User: A tyrosine on one strand of this bacterial hydrolase lies against the first helix of a 65-residue minibinder. Here are the two chains.

Target: MVTITLSSFPCPCCGYIVFDGPPGSYDICPICFWEDDLSQLRFARMGGGANRTSLLEAQRNFADSGGVSEPRFRQQVRAPSTLDRRDPSWRPLDENDNHVEDPTPGADYGAAYPADPTTLYYWRPTFWRRRS

Starting binder: NGFSKEFLYGIYRSAIPIHIERLQILSNKLEKYGDKLSEEEKKEIIDQMEIIIEKIEYKIELMKQ

Predicted starting complex, target first:
Amino acid sequence: MVTITLSSFPCPCCGYIVFDGPPGSYDICPICFWEDDLSQLRFARMGGGANRTSLLEAQRNFADSGGVSEPRFRQQVRAPSTLDRRDPSWRPLDENDNHVEDPTPGADYGAAYPADPTTLYYWRPTFWRRRS
Amino acid sequence: NGFSKEFLYGIYRSAIPIHIERLQILSNKLEKYGDKLSEEEKKEIIDQMEIIIEKIEYKIELMKQ
């Protein structure tokens, strides 16, 4: 066990810094098994993207169902260790996250993403705010 | 009330090759280093492969609809 790949990007479901690239990599979080789907970070209440559950539901599952984004993954979960680092500012979505978008039927869900997708991290002061 | 099928198919088509590449990496690790891995290390790799397989199956199933 020699590989020291320094991950720089948090999983939005569990907050652990596990991804090697910015949002949209389609990598799978090794802790909670959330798949890095840019659209489900932006539209955090939408299920049925790369993940069956929405980000909101996945965060609830992580808290309530043994540390996994979907309960069906419980048999494969490993607990985080002292080697796993978490974004200290990360928090689950709550009712005050009013600027997190819901998709509009018929809209182009692939358009109008920020040039820097880390501005979709709702828990950070750098969270992008689109004109209403 | 949600993402369109066309948009979702774009997601699935982008994700599946990445998953297949990850499976190949894990399979090669078992083949090349399997004799030197502990049972726990092998289990972790197999568990990761099972997760990836489930992610692929989910996407293929939905693409057939």

How do they fit together?

Reply: Every structure and change in binding discussed here is a computational prediction, not an experimental observation. The binder's first helix covers that tyrosine, the target's Tyr26, while binder Phe3 and Phe7 lie against target Ser39 and Tyr109. The second helix crosses the target's Phe33 and Phe73 and reaches its charged Glu35, Arg52 and Arg72.

User: Binder Glu54 forms a salt bridge with target Arg72 and rests against Phe73. What does Glu54Asp do?

Reply: Predicted affinity rises, and this design becomes the running best. Asp54 keeps both partners and adds a salt bridge to target Arg52. The shorter side chain probably holds its negative charge where both arginines can share it.

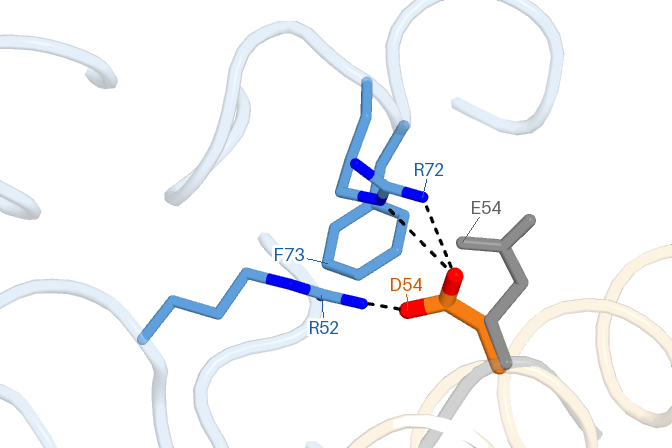
Glu54Asp beside target Arg52, Arg72 and Phe73, with the old side chain gray, the new one orange and target residues blue. The close-ups each come from a single predicted structure, whose polar contacts are dashed; some don't hold up in repeat predictions, and the text doesn't count them.

User: Binder Glu50 hydrogen-bonds to target Gln76. What about reversing its charge with Glu50Lys?

Reply: Predicted affinity stays about level, so the running best keeps Glu50. The lysine only grazes Gln76, which suggests that the original hydrogen bond contributes little.

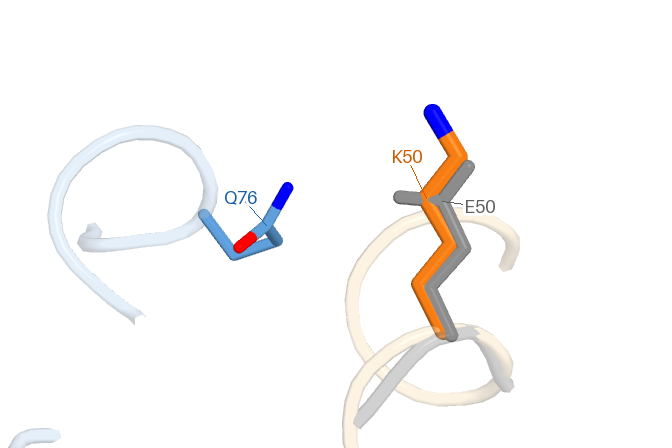
Glu50Lys beside target Gln76.

User: Take Asn1His, Tyr58Glu and Lys59Arg together. On the target, Asn1 touches Pro105, Tyr58 bonds to the Gly49 backbone and lies along Ala50, Asn51 and Arg52, and Lys59 pairs with Glu35.

Reply: The predicted effect is strongly negative. Glu58 forms salt bridges with target Arg52 and Arg72, Arg59 still pairs with Glu35, and His1 hardly reaches the target. Losing the tyrosine's ring is a plausible cost, and binder Asp54 also loses its bridge to Arg52, but this design cannot separate the swaps.

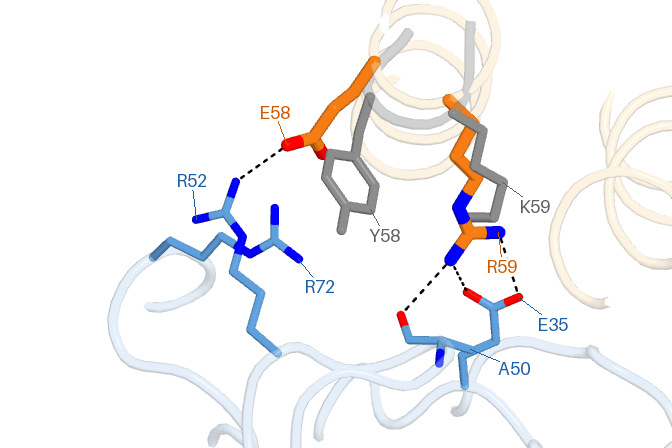
Tyr58Glu and Lys59Arg with target Glu35, Ala50, Arg52 and Arg72, the old binder overlaid on the new pose.

User: How about Phe3Tyr, Asp54Asn and Lys59Ala? Phe3 nestles among target Ser39, Phe43, Met46, Gly49 and Tyr109, while the other two make salt bridges.

Reply: Predicted affinity falls sharply. The binder cannot be placed reliably, so there are no new contacts to interpret. Removing the charges that face the target's arginines and Glu35 could explain it, though the added hydroxyl at position 3 may also matter.

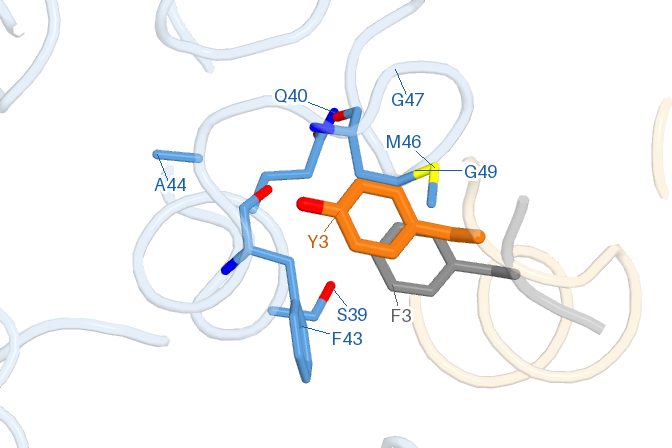
Phe3Tyr overlaid on the earlier design's pose, near target Ser39, Phe43, Met46 and Gly49.

User: And Tyr12Phe, Lys43Arg and Lys59Glu? Tyr12 brushes target Gly48 and Gly49, Lys43 brushes target Gln75, and Lys59 has its bridge to Glu35.

Reply: This has a large negative predicted effect, with no trustworthy arrangement of the complex. Two swaps are conservative, so suspicion rests on Lys59Glu, which would set an acid opposite target Glu35. That repulsion is only an inference.

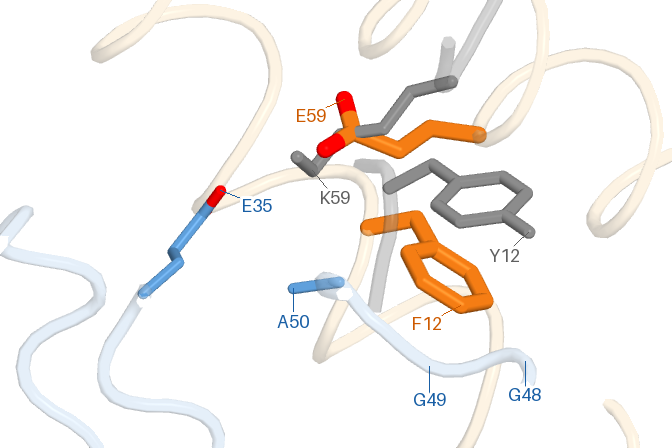
Lys59Glu and Tyr12Phe with target Glu35, Gly48, Gly49 and Ala50.

User: What happens with Ile11Arg, Ile18Trp and Lys55Gly? Both isoleucines touch target Tyr26. Lys55 lies across target Ile28, Glu35 and Phe73, bonding to Asn51 and the Phe33 backbone.

Reply: Predicted affinity falls a long way, and the binder shifts. Arg11 finds target Asp37 and Ser39, and Trp18 stays on Tyr26, but Gly55 retains almost none of the lysine's contacts. Glycine also tends to loosen helices, making it a likely contributor alongside the bulkier residues on the first helix.

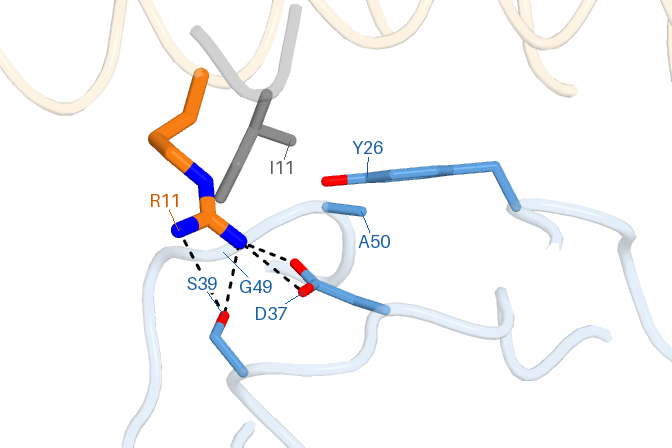
Ile11Arg among target Tyr26, Asp37, Ser39, Gly49 and Ala50.

User: Binder Ala15 also sits against target Tyr26. How does Ala15Leu fare?

Reply: The predicted effect is negative. Leu15 touches target Ala50 as well as Tyr26, but binder Phe7 loses its contacts with Ser39, Tyr109 and Gly110. The extra bulk may lever the start of the helix away from the target.

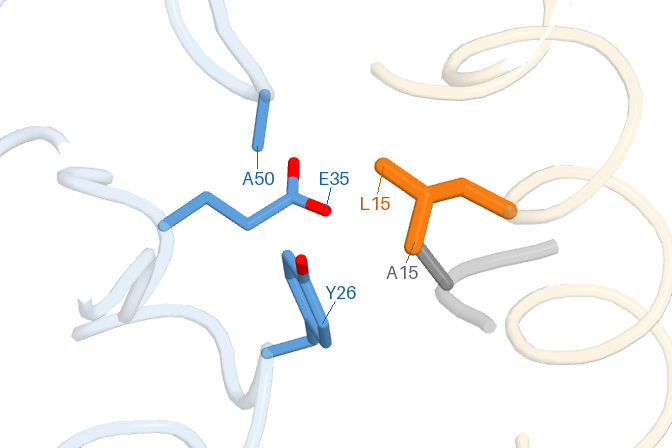
Ala15Leu beside target Tyr26, Glu35 and Ala50.

User: Consider Phe7Tyr, Glu44Asp and Ile51Pro. Phe7 has the contacts you just named, Glu44 touches target Arg78, and Ile51 fits against target Ile28, Phe33, Phe73 and Gln76.

Reply: There is a steep fall in predicted affinity, even though Tyr7 adds hydrogen bonds to target Ser39, Tyr113 and the Tyr109 backbone. Asp44 has no stable partner, and Pro51 loses Ile28. Proline lacks the backbone hydrogen that a helix needs, so it is the likeliest cause, though it is not tested alone.

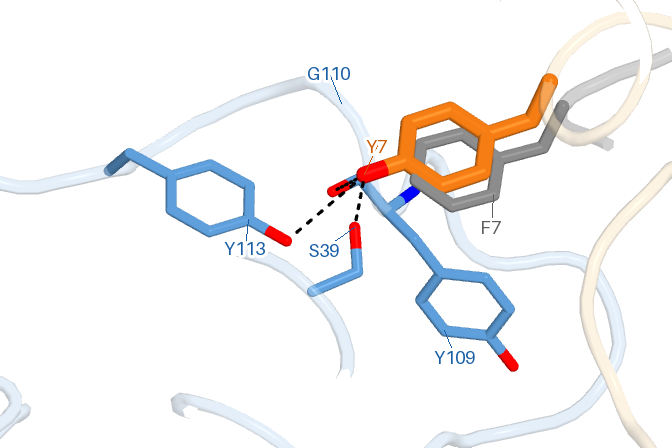
Phe7Tyr with target Ser39, Tyr109, Gly110 and Tyr113.

User: What does Ile51Ser do by itself, on that same patch?

Reply: Its predicted effect is strongly negative. Ser51 still touches target Phe33 and Phe73 and bonds to Gln76, while binder Glu50 loses its own bond there. A small polar group is probably a poor substitute for a hydrocarbon side chain covering aromatic rings.

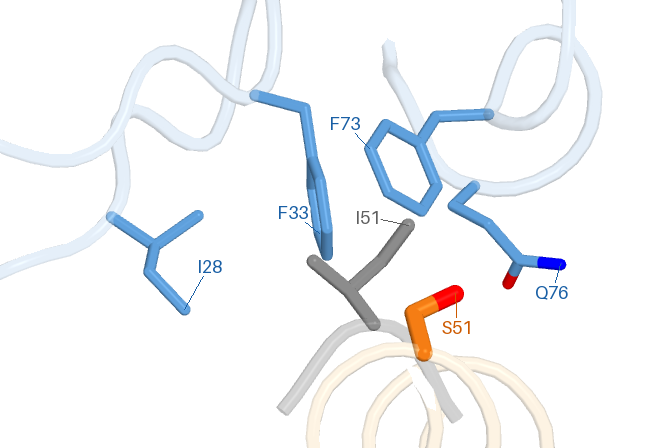
Ile51Ser against target Ile28, Phe33, Phe73 and Gln76.

User: Back at binder Phe3, which spans target Ser39, Phe43, Met46, Gly49 and Tyr109, what about Phe3Met?

Reply: Predicted affinity hardly moves, and Phe3 stays. Of those partners, methionine keeps only Met46 and Tyr109, so a flexible hydrophobic side chain seems to be enough in this binder loop.

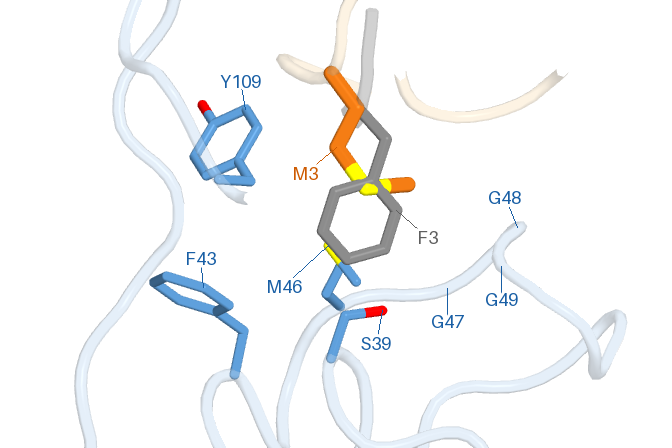
Phe3Met near target Ser39, Phe43, Met46, Gly49 and Tyr109.

User: How about His19Asn, Glu44Gln and Gln48Met? His19 touches target Ile28 and bonds to Glu35, Glu44 rests on target Arg78, and Gln48 has no consistent partner.

Reply: The predicted effect is positive, and all three swaps join Asp54 in the running best. Asn19 keeps the Glu35 bond and Gln44 stays on Arg78, while Met48 now lies against target Ile28, Pro30 and Phe33. Binder Tyr12 and Tyr58 also gain bonds to the target's Gly48 backbone. The added hydrophobic contact is an appealing explanation, but the credit belongs to the set.

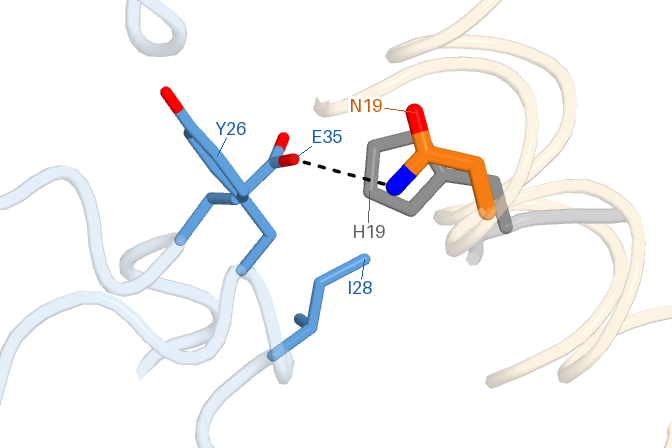
His19Asn beside target Tyr26, Ile28 and Glu35.

User: Binder Asp47 leans on target Gln76. Does Asp47Ser change anything?

Reply: The predicted effect is about neutral, so the swap is not carried forward. Serine touches Gln76 too, suggesting that this contact does not need a charge.

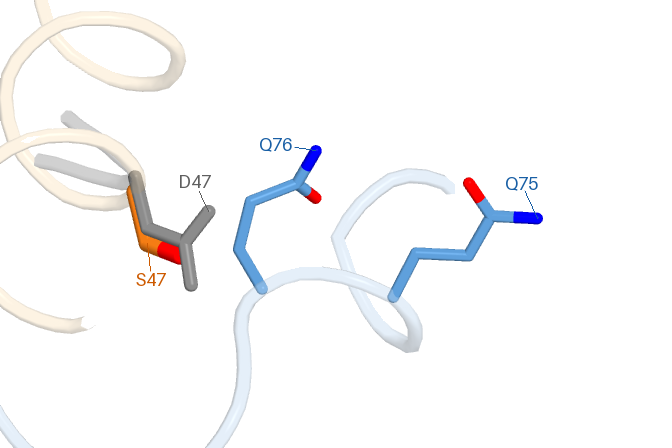
Asp47Ser beside target Gln75 and Gln76.

User: And Asn1Ser, Ala15Gly and Asp47Tyr? Asn1 now only skims target Met46 and Pro105, while Ala15 meets target Tyr26 and Asp47 meets Gln76.

Reply: Predicted affinity falls heavily. Ser1 and Gly15 make only glancing contact, and Tyr47 stays on Gln76 while bonding to the target's Arg72 backbone. The binder shifts, taking its Phe3 off Ser39, Phe43 and Tyr109. Either a glycine-weakened helix or the large new ring could be responsible.

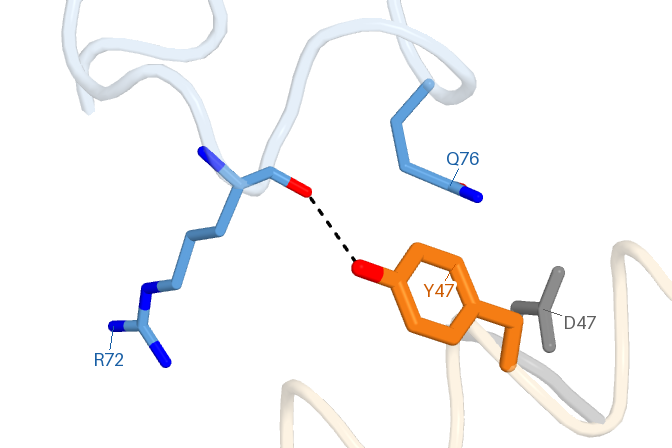
Asp47Tyr with target Arg72 and Gln76, the old binder overlaid on the new pose.

User: What about Phe7Asn, Asp47Glu and Tyr58Trp? Phe7 covers target Ser39, Tyr109 and Gly110, Asp47 touches Gln76, and Tyr58 bonds to the backbone of target Gly48, Gly49 and Asn51.

Reply: Predicted affinity falls. Asn7 trades the ring's contacts for a bond to the target's Ala107 backbone, and Glu47 stays on Gln76. Trp58 keeps the Gly49 bond and touches target Arg52, but loses the rest of that loop. A poorer fit at both aromatic positions may account for it.

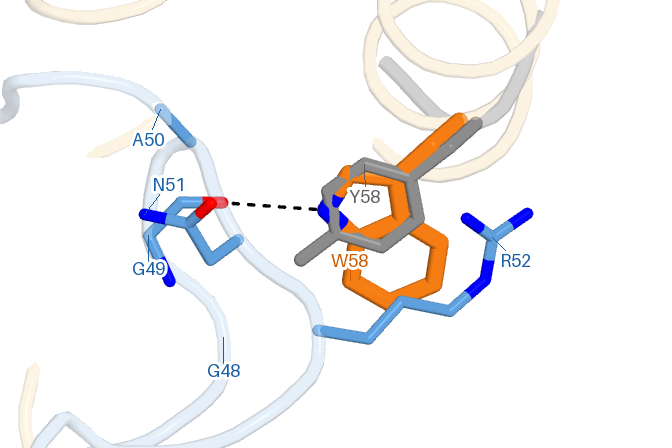
Tyr58Trp along the target loop from Gly48 to Arg52.

User: Suppose the swaps are Phe7Ala, Ile11Tyr and Asn19Phe. Phe7 sits as before, Ile11 touches target Tyr26, Gly49 and Ala50, and Asn19 bonds to target Glu35.

Reply: Together they have a large negative predicted effect. Ala7 makes no lasting contact, Tyr11 stays on Tyr26 and bonds to Glu35, and Phe19 lies on target Ile28 and Glu35 without a hydrogen bond. Binder Ser14 and Ala15 both leave Tyr26, so the combination appears to unseat the first helix.

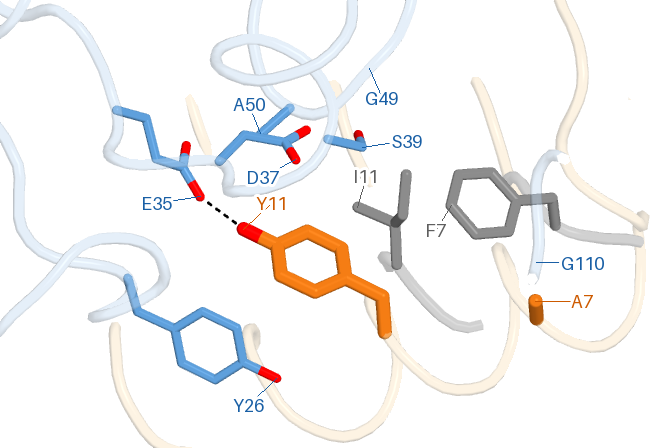
Ile11Tyr and Phe7Ala near target Tyr26, Glu35, Ser39 and Gly110.

User: How do Phe7Lys, Leu8Ile and Asp54Val fare? Phe7 has its patch around target Tyr109, Leu8 grazes target Gly48 and Gly49, and Asp54 bridges the two arginines.

Reply: Predicted affinity falls steeply. Lys7 keeps only Tyr109, Ile8 settles on Gly48, and Val54 touches target Phe33, Phe73 and Gln76. These contacts presumably cannot repay the combined loss of the ring and the salt bridges.

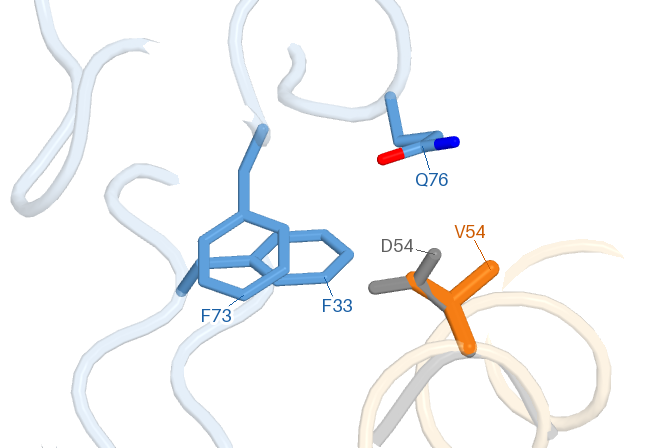
Asp54Val with target Phe33, Phe73 and Gln76, the old binder overlaid on the new pose.

User: What of Phe7Leu, Gln44Glu and Asp47Leu? The old residues meet the target's Tyr109 patch, Arg78 and Gln76, respectively.

Reply: The predicted effect is negative. Leu7 reaches only Tyr109, Glu44 makes no stable contact despite Arg78's opposite charge, and Leu47 moves to target Phe33. Binder Glu50 and Ile51 also lose Gln76. Leucine may cover less than a flat ring at position 7, though the changes along the second helix could matter too.

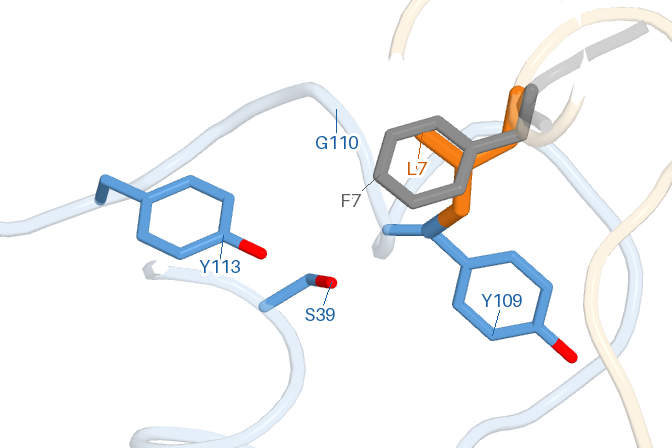
Phe7Leu with target Ser39, Tyr109, Gly110 and Tyr113.

User: And Ile18Val, Asp47Asn and Ile51Val? Ile18 touches target Tyr26, Asp47 touches Gln76, and Ile51 covers target Phe33, Phe73 and Gln76.

Reply: Predicted affinity is essentially unchanged, and the running best stands. Both valines keep the isoleucines' partners, and Asn47 adds a bond to the Gln76 backbone. Unlike serine, valine preserves a branched hydrophobic surface at position 51, which may be why it is tolerated in this combination.

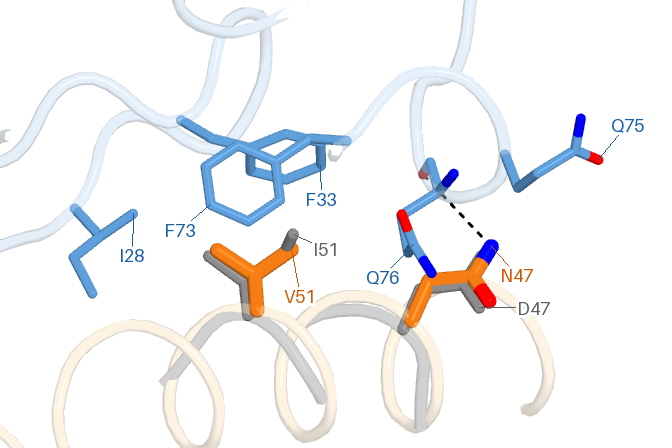
Ile51Val and Asp47Asn with target Ile28, Phe33, Phe73, Gln75 and Gln76.

User: Which design is best overall?

Reply: The one carrying Glu54Asp, His19Asn, Glu44Gln and Gln48Met. Its predicted affinity is higher than the starting binder's, and its interface is modelled with confidence.

Final binder: NGFSKEFLYGIYRSAIPINIERLQILSNKLEKYGDKLSEEEKKQIIDMMEIIIDKIEYKIELMKQ

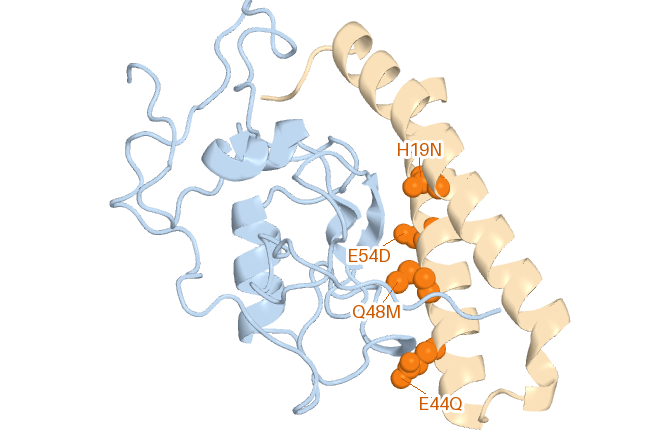
The whole final complex, with the target pale blue, the binder pale orange and side chains that differ from the start as orange spheres.

User: So what does this target want from a binder?

Reply: The predictions favor a short acid at binder position 54, within reach of target Arg52 and Arg72, and a branched hydrophobic residue at 51, over Phe33 and Phe73. They prefer alanine to leucine at 15, against target Tyr26. Each of these has support from a single swap.

From combined swaps, and so less certainly, they favor phenylalanine at binder position 7, isoleucine at 11, tyrosine at 58 along the target's glycine-rich loop, and lysines at 55 and 59 near Glu35. Methionine at 48 is favored in company with Asn19 and Gln44. There is more freedom elsewhere: position 3 accepts methionine, 47 accepts small polar residues, and 50 accepts a reversed charge.

The predictions argue against glycine or proline in the contacting helices, serine at 51, and removing the charges at 54 and 59. They also give little reason to trade a well-fitted hydrophobic side chain for a new hydrogen bond or salt bridge.